Fitting an antibody to a helical site on a YafQ family toxin

A protein surface that mixes greasy side chains with charges of both signs poses an awkward problem. A binder must cover the nonpolar parts without stranding a charge away from water or a partner. The target here, a YafQ family toxin of a type II toxin-antitoxin system from Bacteroidota, offered such a site, mostly on helices. No experiment was done, so all structures and effects on binding are computed predictions.

Target sequence: MTPLRKSETETPLHTNLSTIFYQASAVKYRIETPASFTKALKRCLKRGLKYENFEYVVKMLAKSGNLPPKYRQHKLSGKYDGLWECHIQPDWLLIWRQDDEKLVLVMINTGSHSDLF

Starting antibody Fv: VH: QVQLVQSGAEVKKPGASVKVSCETSGYLFFIQSISWVRQAPGHGLEWMGWIVVLVGLPNYAQKLQGRVTMTTDTSTSTAYMELRSLRSDDTAVYYCARLFPGPDLKSYWGQGTLVTVSS VL: DIQMTQSPSSVSASVGDRVTITCRASQGIDNELAWFQHKPGKAPKLLIYAASNLDSGVPSRFSGSGSGTDFTLTISSLQPEDFATYYCQQSKSDRRTFGQGTRLEIK

Modelled complex:
């Protein structure tokens, strides 16, 4: 975040940033997206899956680490033991690692069930 | 509040190019999709395209394919729209927007940038 | 691209009136339809997304309905601040399109 709201009256970019009345969403987690994840995501988008659904899910995860029940957030076992999964939409899964000590979510993989399992 | 601040008005000659900037505030710029919309005088809103920042993947209106380029710079949290080979009917107010409606999220628009194309 | 046709092109109405604006898509778009309000000199404002959901902070006198190809925006009791141009937009396709607009004028 720029010094937008915490130093909004006196910084060098004052007129553009400090005149913005910014109500920051409380963001609990930093999001990391390794190259392997962005490759998988790009494949999903080229299939016509709607990015807005992914964007909403990730913003909600960054905010609190939790999703509404319709996304069926849960821990995985087996291949992805210890990782989290949710359903962005029918047949579009998101898998991430959650580190509650460092407050970071690492996006691991995304795709259909057959892509991931 | 999230805000989008656009670059100032521009006057261009036919055949030139224009590049409008859209500086955003907020932590998660790299996850966002940025849309561009314009309105010519006496006309309705025209969707120009959008760009998914994370993967650098734009989608352009068919009418504008080949003349428009949308890019981003994550170091400055800024989106850009460049329109080339300008014509008089490209005179319009150009808007950037973040549109992600849903529970607990709001959509936001820039203030608009007037681009005038005249001889 | 999916064509969006709004009706009527303009409406003259008085404060307190019920106003209905329609939007027709050239092919099915399920519920992937938004309504925007646009006043001169201001940025457009999202009113309704997914055909019927009010955006945060939008007054309850606005409502949307429809699915498939036929959609309706209704203002149940017109207020002075509602005089504006209204646009529908489909998001079924990645290449979104707006309707031509409906201008709502006082009288």

HC and LC denote the binder's heavy and light chains, each numbered sequentially. Every round was compared with the parent sequence, the best design up to that point.

Round 1 put glutamine in place of HC Leu54, glutamate in place of HC Phe100 and tryptophan in place of HC Pro103. The leucine had rested against target Thr33, Thr38, Leu41 and Phe54, the phenylalanine had grazed Glu55, and the proline had met Tyr56. Predicted affinity fell sharply, and the model could not place the binder reliably. Losing a nonpolar anchor may have hurt, but the edits could not be separated.

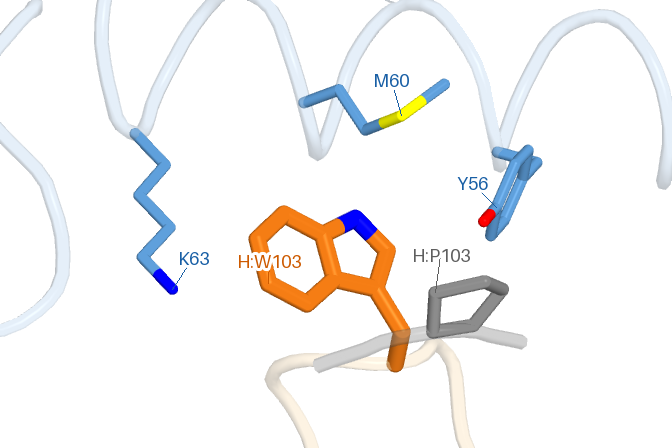
Tryptophan in place of HC Pro103 near target Tyr56, Met60 and Lys63, with the old side chain gray, the new one orange and target residues blue. The close-ups each come from a single predicted structure, whose polar contacts are dashed; a bond that most other predictions lack is treated as absent in the text.

Round 2 tried glutamate in place of HC Phe100 with valine in place of HC Gly102, which had only brushed target Tyr56. The variant scored about level with the parent sequence and was not kept. The binder shifted, and valine reached target Glu52 and Tyr56, while glutamate found no lasting partner. Evidently this glutamate was tolerable in at least one setting.

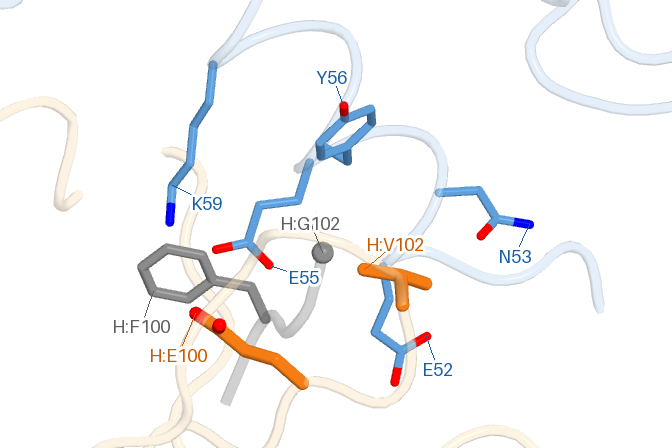
Glutamate in place of HC Phe100 and valine in place of HC Gly102, with target Glu52, Glu55 and Tyr56.

In round 3, tyrosine went in place of HC Pro101, which had no stable contact, and lysine in place of HC Gly102, at the edge of target Tyr56. Predicted affinity rose, and both edits were carried forward. In an adjusted pose, the lysine lay against Tyr56 and hydrogen-bonded to target Asn53, while the tyrosine skimmed Glu52. Lysine's long hydrocarbon stem and polar tip plausibly suited a ring beside an amide, although the credit belonged to the pair.

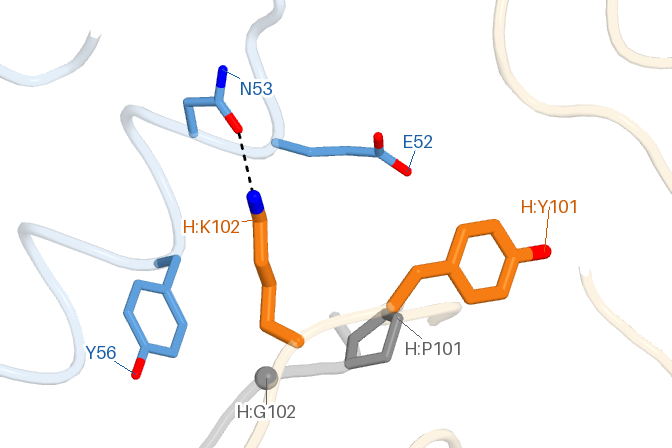
Lysine in place of HC Gly102 and tyrosine in place of HC Pro101, with target Glu52, Asn53 and Tyr56.

Round 4 placed isoleucine in place of HC Phe30, serine in place of HC Gln32 and tyrosine in place of HC Ser33. Phe30 had contacted target Ile31, Gln32 had lightly touched Tyr51, Glu55 and Lys59, and Ser33 now lay against Tyr51. The design ranked better and became the parent sequence. The new tyrosine leaned on target Tyr51 and Glu52 and hydrogen-bonded to the latter, while the other new residues stayed peripheral. A ring offering both surface and a donor was a likely contributor, though it was never tested alone.

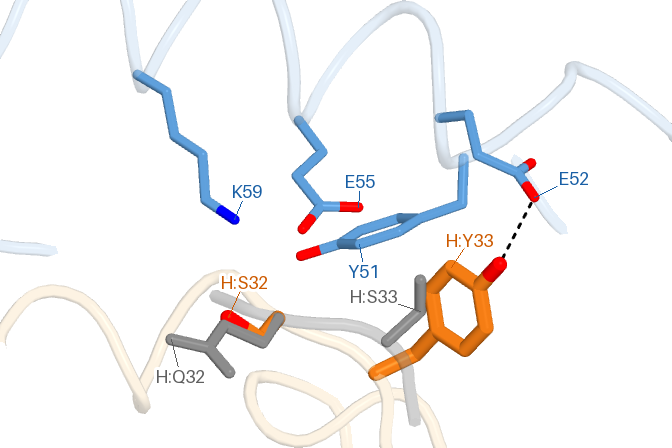
Tyrosine in place of HC Ser33 and serine in place of HC Gln32, with target Tyr51, Glu52 and Glu55.

Round 5 tested phenylalanine in place of HC Tyr101, which just reached target Glu52. Predicted affinity was essentially unchanged, and the tyrosine stayed. Phenylalanine made the same faint contact, suggesting that the hydroxyl added little.

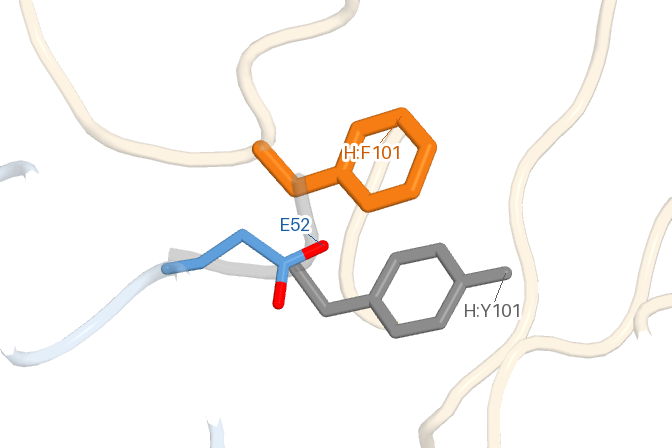
Phenylalanine in place of HC Tyr101, with target Glu52.

Round 6 set glutamate in place of HC Leu105, which lay against target Tyr56 and Lys59. This variant scored above the parent sequence and replaced it. The glutamate formed a salt bridge with Lys59, probably easing the repulsion between that lysine and nearby HC Arg98. Arg98 also paired with target Glu55, and the HC Tyr101 backbone hydrogen-bonded to Glu52, although LC Arg96 lost its bridge to Glu52.

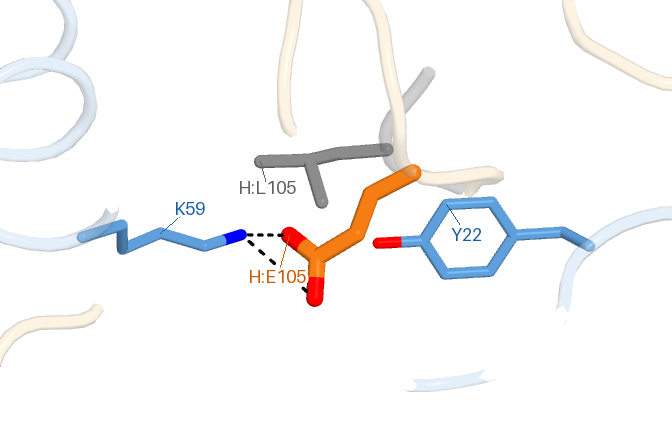
Glutamate in place of HC Leu105, with target Tyr22 and Lys59 and the old binder overlaid on the new pose.

Round 7 combined threonine in place of HC Tyr101 with tyrosine in place of HC Glu105, the respective partners of target Glu52 and Lys59. Predicted affinity fell. The binder moved, and neither new residue held a contact. Giving up the salt bridge probably accounted for part of the loss, and removing the ring at 101 may have added to it.

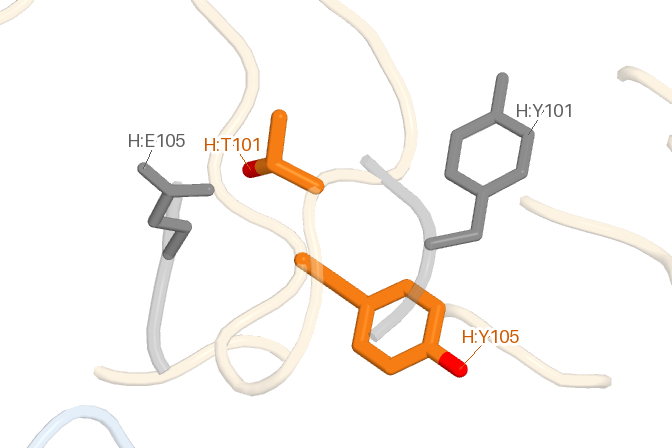
Threonine in place of HC Tyr101 and tyrosine in place of HC Glu105, with the old binder overlaid on the new pose and no target residue near enough to draw.

Round 8 introduced proline in place of HC Ile31 and glutamine in place of HC Val55. Ile31 had contacted target Val58 and Lys59 and made a backbone hydrogen bond to Tyr51, while Val55 had covered Thr38 and Leu41. The design ranked far worse, and no trustworthy complex emerged. Proline may have distorted the loop, and glutamine may have been too polar beside Leu41.

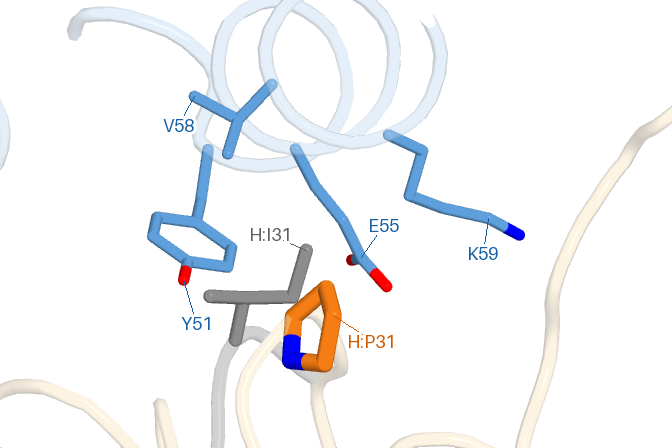
Proline in place of HC Ile31, overlaid on the earlier pose with target Tyr51, Val58 and Lys59.

Round 9 brought histidine in place of HC Tyr33, arginine in place of HC Val52 and lysine in place of HC Leu54. These had engaged, respectively, target Glu52, then Leu45 and Tyr51, then Thr33, Thr38 and Phe54. The result scored below the parent sequence. Histidine hydrogen-bonded to Glu55 instead, arginine kept only Tyr51, and lysine only Thr33. Charged groups seemed poor cover for this largely nonpolar patch.

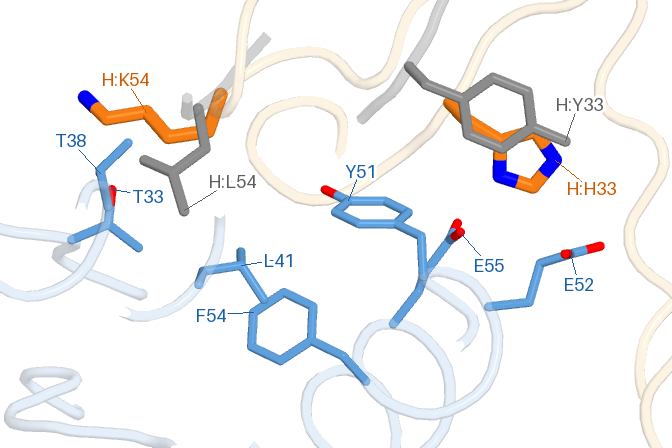
Lysine in place of HC Leu54 and histidine in place of HC Tyr33, with target Thr33, Glu52, Phe54 and Glu55.

Round 10 used isoleucine in place of HC Ser32, which sat at the margin of target Tyr51 and Glu55. Predicted affinity fell. Isoleucine remained just as marginal, so its own contacts did not explain the drop. The binder resettled, restoring the LC Arg96 salt bridge but losing the HC Tyr101 backbone bond to target Glu52, perhaps because added bulk disturbed the loops.

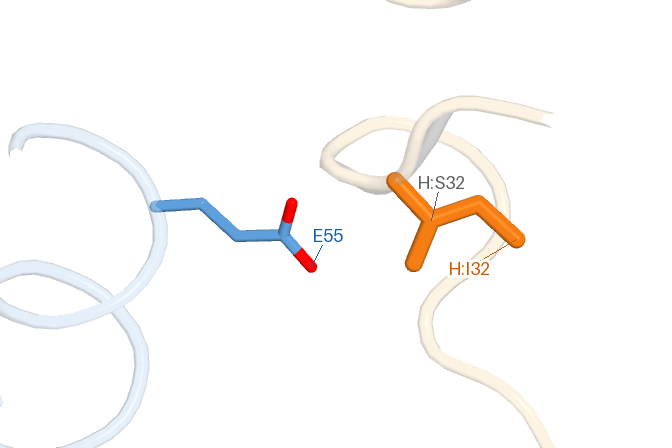
Isoleucine in place of HC Ser32, with target Glu55.

In round 11, lysine went in place of HC Ile31, the neighbor of target Tyr51, Val58 and Lys59, and leucine in place of LC Asp94, which grazed Leu45. The variant scored far below the parent sequence. Leucine reached target Gly48, but lysine only skimmed Tyr51 and Glu55, without the old backbone bond, and HC Leu54 slid off Thr33 and Phe54. A positive charge was plausibly unwelcome near Val58 and Lys59.

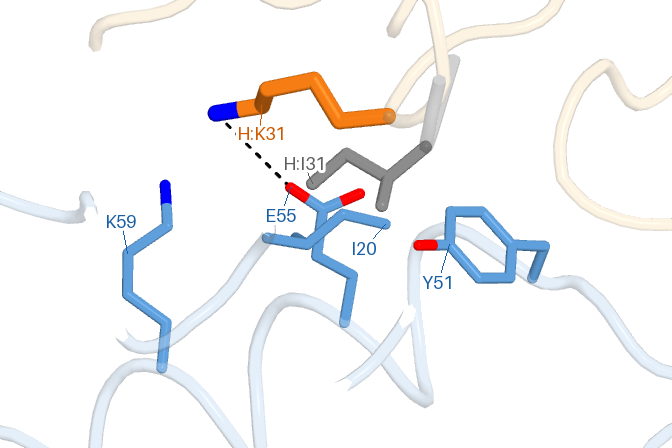
Lysine in place of HC Ile31, with target Tyr51, Glu55 and Lys59 and the old binder overlaid on the new pose.

Round 12 joined proline in place of HC Leu57, serine in place of HC Lys102 and arginine in place of LC Ser93. Leu57 had covered target Leu45, Lys102 had spanned Glu52, Asn53 and Tyr56, and Ser93 had brushed Lys50. Predicted affinity fell steeply. Proline and arginine made no persistent contact, and serine hardly reached Tyr56. Shortening the side chains at 57 and 102 probably weakened separate parts of the interface at once.

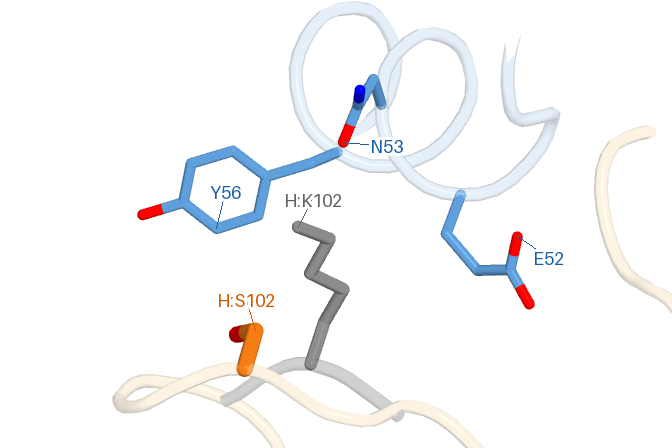
Serine in place of HC Lys102, with target Glu52, Asn53 and Tyr56.

Round 13 put tyrosine in place of HC Ser32, methionine in place of HC Val52 and tryptophan in place of HC Val55. The serine had been peripheral, while the valines together covered target Thr38, Leu41, Leu45 and Tyr51. This design ranked much worse, with no dependable binding arrangement. Every replacement was larger, so crowding was a reasonable guess.

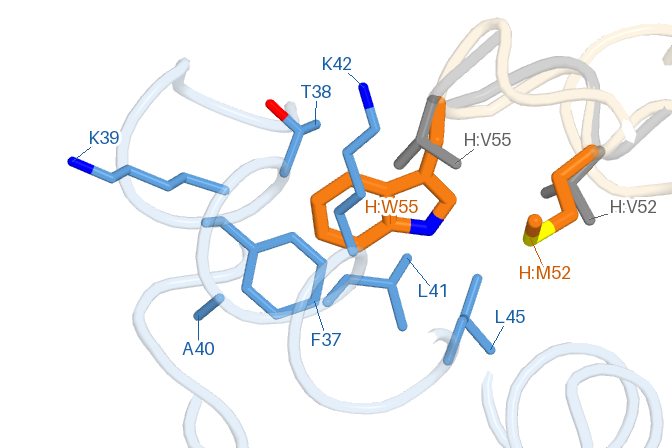
Tryptophan in place of HC Val55 and methionine in place of HC Val52, overlaid on the earlier pose with target Thr38, Leu41 and Leu45.

Round 14 tried tyrosine in place of HC Leu54, which nestled against target Thr33, Thr38 and Phe54. It scored below the parent sequence. Tyrosine hydrogen-bonded to both threonines and reached Leu41, but the Phe54 contact vanished, and the displaced HC Val55 left Thr38 and Leu41. The new hydrogen bonds apparently did not repay the lost nonpolar fit.

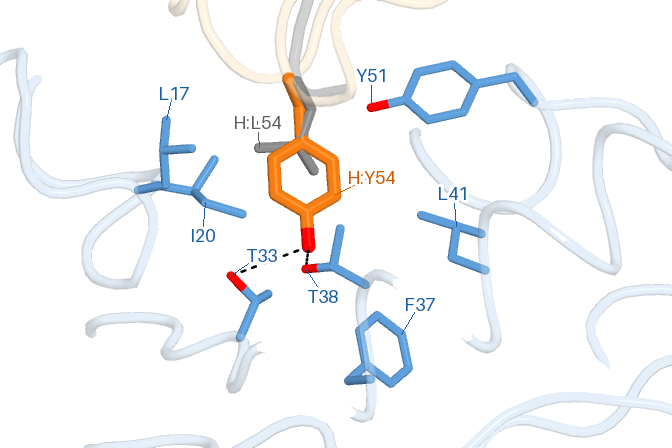
Tyrosine in place of HC Leu54, with target Thr33, Thr38 and Leu41 and the old binder overlaid on the new pose.

Round 15 set threonine in place of HC Ser32, proline in place of HC Leu57 and histidine in place of LC Ser56. Ser32 had grazed target Tyr51 and Glu55, Leu57 had met Leu45, and Ser56 had no regular partner. Predicted affinity fell. Threonine hydrogen-bonded to Glu55, but the other replacements held no contact, and the HC Tyr101 backbone bond was lost again. Uncovering Leu45 may have contributed, as in round 12.

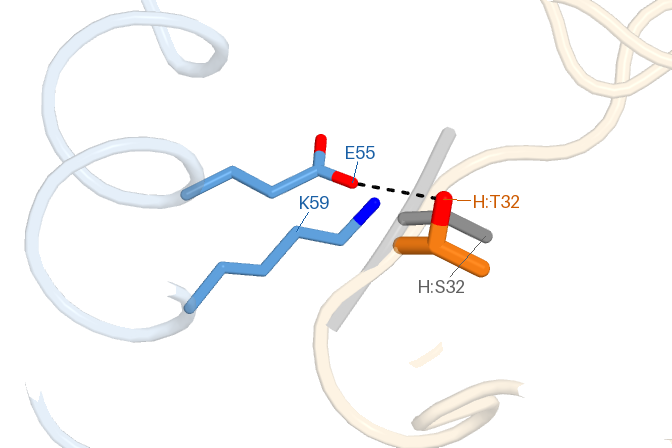
Threonine in place of HC Ser32, with target Glu55 and Lys59.

The best design overall came from round 6 and ranked far better than the start, with a confidently predicted interface. It carried HC Ile30, Ser32, Tyr33, Tyr101, Lys102 and Glu105, and an unchanged LC.

Final sequence: VH: QVQLVQSGAEVKKPGASVKVSCETSGYLFIISYISWVRQAPGHGLEWMGWIVVLVGLPNYAQKLQGRVTMTTDTSTSTAYMELRSLRSDDTAVYYCARLFYKPDEKSYWGQGTLVTVSS VL: DIQMTQSPSSVSASVGDRVTITCRASQGIDNELAWFQHKPGKAPKLLIYAASNLDSGVPSRFSGSGSGTDFTLTISSLQPEDFATYYCQQSKSDRRTFGQGTRLEIK

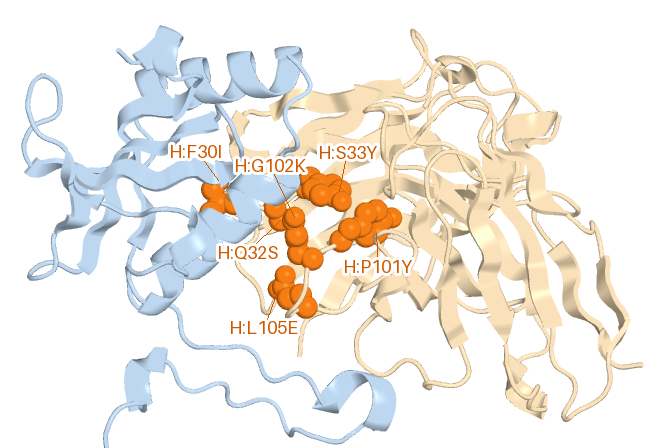
The final complex, with the target pale blue, the binder pale orange and side chains differing from the start as orange spheres.

The predictions favored compact aliphatic side chains at HC 52, 54, 55 and 57, covering target Thr33, Thr38, Leu41, Leu45, Tyr51 and Phe54, with HC Ile31 beside Val58. Around target Glu52, Asn53 and Tyr56, they favored a hydrogen-bonding ring at HC 33, an aromatic residue at 101 and a long, polar-tipped side chain at 102. Target Lys59 was best met by an acid at HC 105, while HC Arg98 paired with Glu55 and LC Glu32 with Lys50. The features to avoid, judged partly from combined edits, were charges, polar groups or large rings on the nonpolar patch, proline at HC 31 or 57, and anything larger than serine at HC 32.